Side-chain changes in a minibinder against a nuclear transport factor 2 family protein

The surface covered by the binder combined a small-residue-rich helix near the target's C-terminus, part of another helix, glycine-containing loops and a few charged strand residues. The target was a nuclear transport factor 2 family protein from Actinomycetota, possibly one domain of it, and the binder had 94 residues.

Target sequence: MTVESTALQDQLDIMRLHHRYAWCLDHRDWSGLAGCFVDDAVVDYGTLGGDLVGAATVADFCRSVLEGLDASQHLIGNTMADVDGDEATATCYFQAQHVFVSDNGANTYLVAGTYTDQLRRVSDGWRIVRRTLTPMWRDGNAGVFAEAAARLAART

Starting binder: MERILEAVRVIIDKGGILVAAFMLHFLLEYLFEKDDEEGRELAKEIKEIVEEKGGIEKLRRQRELYENDEAAKNGSSYQVIVDVLDKLDEIEEQ

Modelled complex:
């Protein structure tokens, strides 16, 4: 309705994009995850996932790493965004817990860091054009990823 | 211990080289940080499996591909491959 209303909506929409990304990962909604990005997005997950080109590539990689886990939970917070017309930059913190249940109970691996995003307004909202993950700390048993990937591979 | 080794076998056999590299990166980094006898023994067994499955050659081939691509050789995927290969080499050092 007004310029001020559009500006507030942009901030809300960017925060919801961050939350939708995390929701898609943890609920294994891979098409929804790819929909958070423009088709030719560039995502640099650092040493946690490498540099990936293309929304479909990002979704396929995340599926390979996460789908075999018993649970994952990505919490996004501290979103700050600067909107300039149809472009924006944003930063946020994340903490991502990963769980694989073994014979001796649950093993977990927590990853904590930041996302730095370049965003573009498209016809129905905002999309990630470029994302860089900067890890800050981690804790736990990274073996959960190997076990999860092996479980997934064994299903085929 | 046995579960991890079987997971490594399956990933190398059925996974793509990038997924395998990231799983090895996480696992070896964890074991190197623990820096205990059990972790060193597991790391040696992981290396033996990687060698048996031709994983070293696959990782080296991927490293070469990145080194021949101006953009890729400065990327984090390349750095992960380099780090994994370096750690695998270290496992046999005194």

All structures and binding outcomes here were computed, not measured. Each variant made one change to the binder and was compared with the current lead, initially the starting design.

1. Phe22Arg changed a helix 2 residue that lay against the target's Gly49, Gly50 and Phe61. The variant was predicted to perform far worse than the current lead. Arginine kept only Phe61, and the binder's Ser76 and Ser77 lost hydrogen bonds to the target. A charge was probably unwelcome on this nonpolar patch.

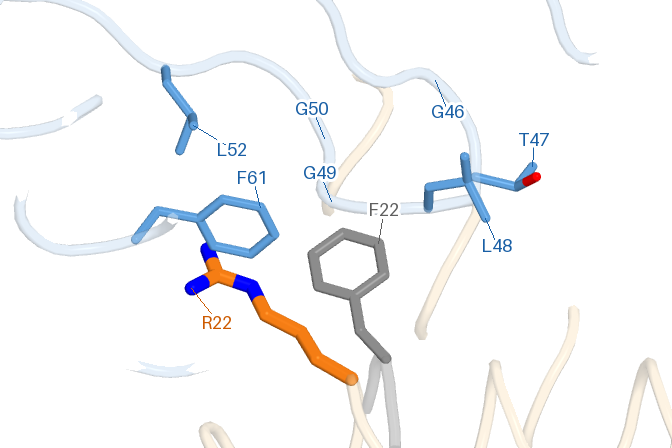
Phe22Arg near the target's Gly49, Gly50 and Phe61, with the old side chain gray, the new one orange and target residues blue, as in all close-ups. These views use one predicted model apiece and draw its polar contacts as dashes; the description keeps to bonds found in a majority of the models.

2. Ala7Val enlarged a helix 1 residue resting on the target's Ala146. The change seemed to leave predicted affinity lower. Valine also reached Ala150, but the binder's Ile4 lost the target's Gly143, suggesting that the extra bulk disturbed two closely fitted helices.

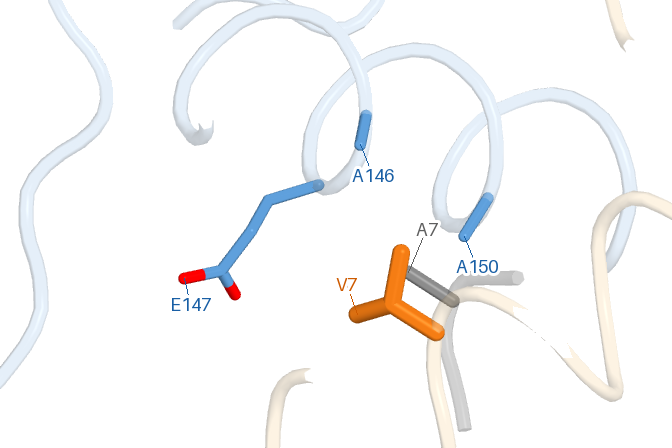
Ala7Val beside the target's Ala146, Glu147 and Ala150.

3. Met23Gln replaced a helix 2 side chain that contacted the target's Val65, Phe145 and Ala146. With it, the modelled complex was weaker. Glutamine gave up all three and met only Ala149. Its polar amide was probably a poor substitute for methionine among hydrophobic neighbours.

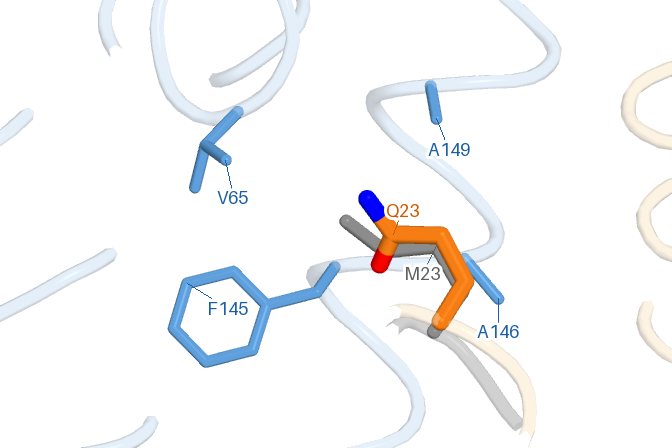
Met23Gln with the target's Val65, Phe145, Ala146 and Ala149.

4. Ser77Lys altered a helix 5 residue hydrogen-bonded to both the backbone and side chain of the target's Asp51. Put simply, the binder was predicted to stick less tightly. Lysine kept the backbone bonds but lost the bond to the carboxylate and formed no salt bridge. A short hydroxyl apparently suited this site better than a long, positively charged chain.

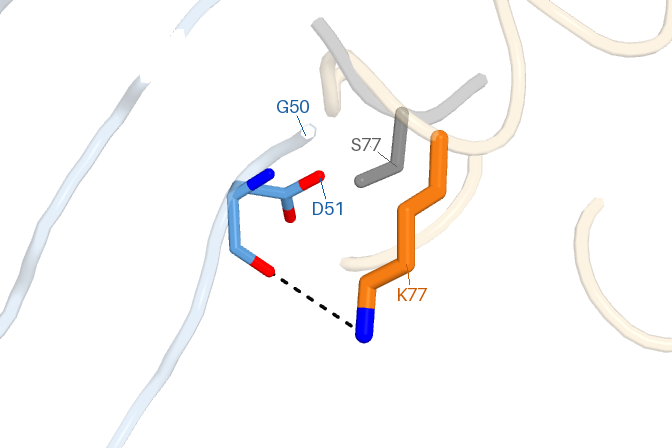
Ser77Lys next to the target's Gly50 and Asp51.

5. Ala7Gly removed the methyl group that sat on the target's Ala146. This was expected to weaken the complex. Glycine hardly reached the target, and neighbouring contacts shifted. Since valine had also fared worse, alanine seemed to be the size that fitted; glycine may also have destabilized the helix.

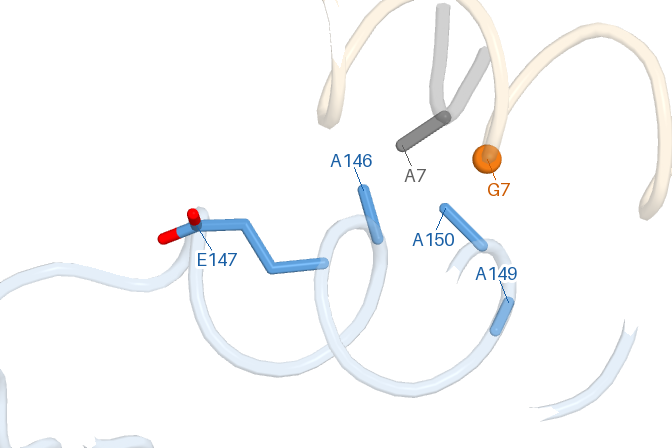
Ala7Gly facing the target's Ala146, Ala149 and Ala150.

6. Lys14Arg exchanged one positive residue for another in helix 1, where lysine touched the target's Ala153. In the prediction, the variant performed worse than the current lead. Arginine kept that contact, and the binder's Ser76 gained a hydrogen bond to the target's Asp51, so the contacts did not explain the result.

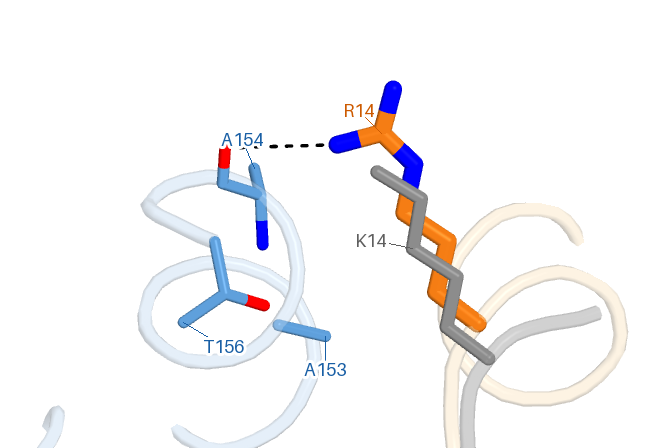
Lys14Arg near the target's Ala153, Ala154 and Thr156.

7. Ile11Tyr put an aromatic ring in helix 1, where isoleucine spanned the target's Ala146 and Ala149. Computed affinity came out far lower. Tyrosine retained only Ala149, and its long, rigid side chain probably fitted this shallow surface poorly.

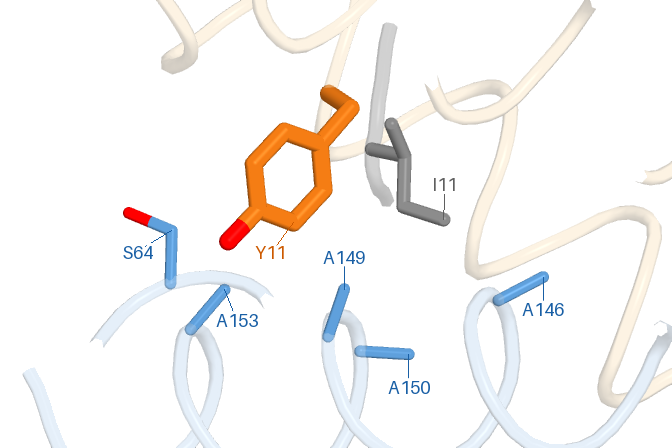
Ile11Tyr with the target's Ala146, Ala149, Ala150 and Ala153.

8. Phe26Ala removed a helix 2 ring that pressed against the target's Leu48 and Phe145. When it was introduced, the predicted complex was tighter, and the variant became the current lead. Alanine only grazed Ala142, while the binder's Phe22 traded the target's Gly49 and Phe61 for Phe145. Removing the ring may have relieved crowding and let the helix settle differently.

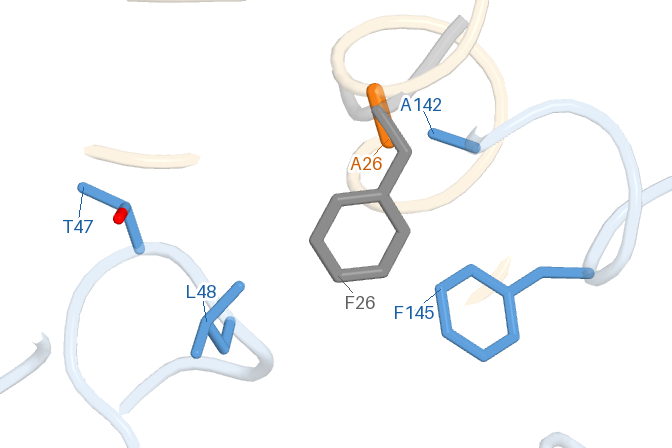
Phe26Ala beside the target's Leu48, Ala142 and Phe145.

9. Val80Leu lengthened a helix 5 residue in contact with the target's Thr47. The binder was expected to stick more tightly, and this variant took over as the current lead. Leucine reached Gly49 as well as Thr47, and the binder's His25 and Glu29 picked up contacts with the target's Thr47 and Arg138, respectively. The longer side chain likely covered the loop more fully, since glycine leaves its backbone open to close packing.

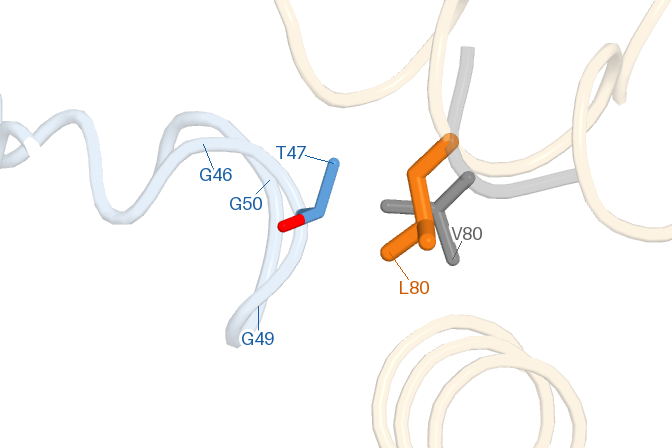
Val80Leu against the target's loop from Gly46 to Gly50.

10. Val10Leu extended a helix 1 residue lying on the target's Ala150. The change was predicted to leave binding about the same, so the current lead stayed. Leucine added Ala153, but an extra contact here apparently counted for little.

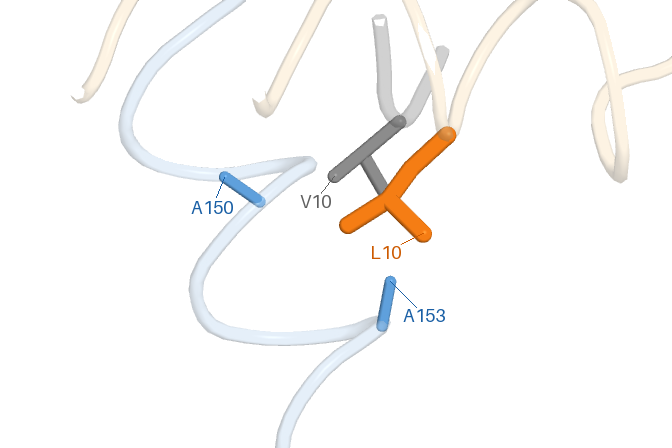
Val10Leu with the target's Ala150 and Ala153.

11. Leu80Thr placed a shorter, polar residue where leucine covered the target's Thr47 and Gly49. The variant was computed to perform worse than the current lead. Threonine merely brushed Gly46 and Thr47. Together with the earlier valine, this suggested that the position benefited from nonpolar reach.

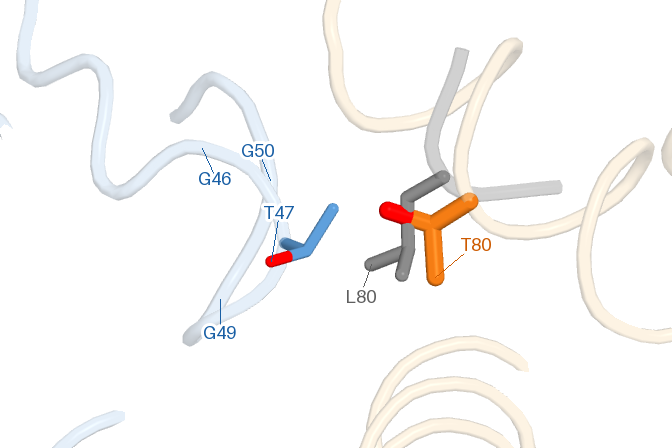
Leu80Thr near the target's Gly46, Thr47 and Gly49.

12. Val10Ile added one carbon to the valine resting on the target's Ala150. Predicted affinity stayed roughly where it was, and valine was retained. Isoleucine made the same contact, so this site seemed to accept all three branched hydrophobic residues.

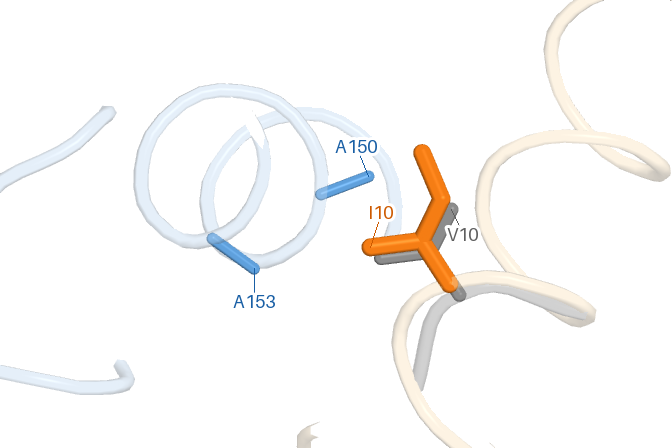
Val10Ile beside the target's Ala150 and Ala153.

13. Phe22Ala removed a ring that, in the current lead, contacted the target's Leu48, Phe61, Val65 and Phe145. The modelled complex was little different in strength, and phenylalanine stayed. Alanine made only glancing contacts, so the ring seemed dispensable despite its many neighbours. Arginine's earlier penalty therefore more likely came from its charge or length than from losing the ring, although it was tried before the changes at positions 26 and 80.

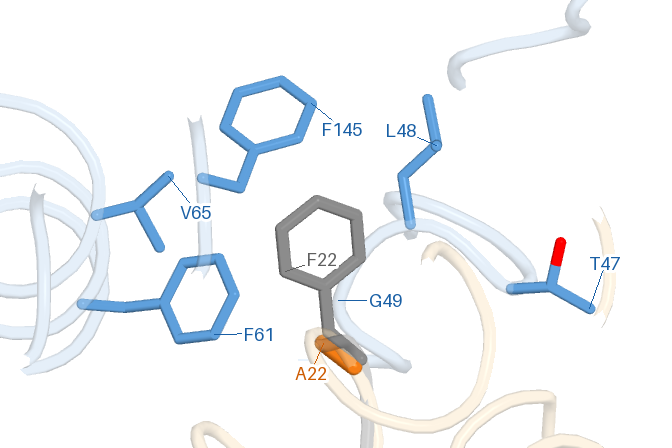
Phe22Ala with the target's Leu48, Phe61, Val65 and Phe145.

14. Ile11Gln put an amide where isoleucine bridged the target's Ala146 and Ala149. The prediction was that the binder would stick less tightly. Glutamine scarcely met Ala149, and the binder's Met23 lost the target's Val65 and Phe145. Like tyrosine, glutamine gave up Ala146, pointing to a preference for a compact hydrophobic side chain.

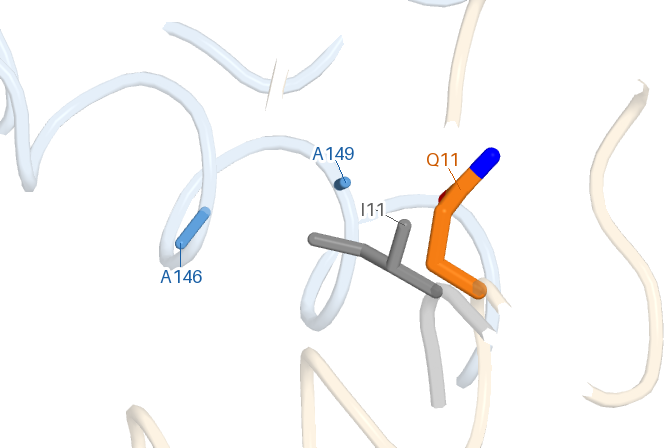
Ile11Gln facing the target's Ala146 and Ala149.

15. Tyr30Gln replaced a helix 2 ring lying along the target's Gly140 and Asn141. This was expected to strengthen the complex, and the change was kept. Glutamine stayed against Asn141 and hydrogen-bonded to it and to the backbone of Ala142. A flexible amide probably matched this polar loop and helix start better than the ring had.

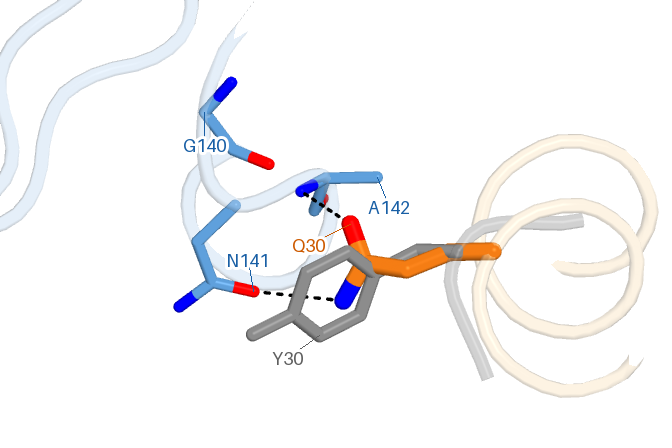
Tyr30Gln with the target's Gly140, Asn141 and Ala142.

The best design overall carried Phe26Ala, Val80Leu and Tyr30Gln. It was predicted to bind far better than the starting design, and its interface was modelled with confidence.

Final binder: MERILEAVRVIIDKGGILVAAFMLHALLEQLFEKDDEEGRELAKEIKEIVEEKGGIEKLRRQRELYENDEAAKNGSSYQLIVDVLDKLDEIEEQ

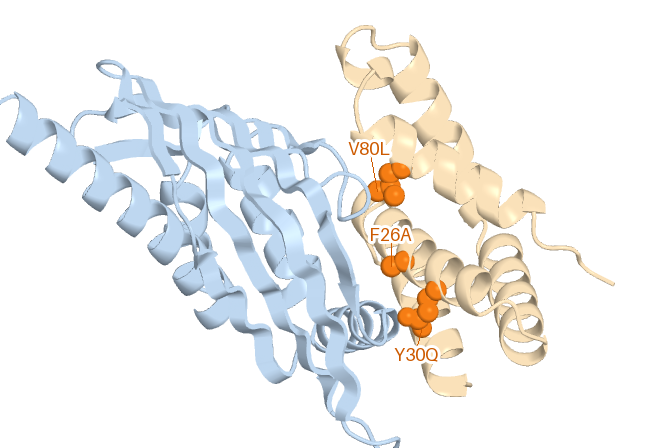
The whole final complex, with the target pale blue, the binder pale orange and side chains differing from the start as orange spheres.

The predictions favored a close nonpolar fit to the target's alanine-rich helix: alanine at binder position 7, isoleucine at 11, and methionine at 23 reaching the target's Val65 and Phe145. They also favored a small residue at 26, leucine at 80 over the target's Thr47 and Gly49, and hydrogen bonding from Gln30 to the target's Asn141 and Ala142 and from Ser77 to its Asp51. Binder position 10 accepted valine, leucine or isoleucine, and position 22 phenylalanine or alanine. Salt bridges from the binder's Arg3, Glu29 and Glu33 to the target's Glu147 and Arg138 were present at both start and finish, but were never tested directly.

The changes predicted to hurt most were arginine at binder position 22 and tyrosine at 11. The predictions also argued against glutamine at 11 or 23, valine or glycine at 7, arginine at 14, lysine at 77 and threonine at 80.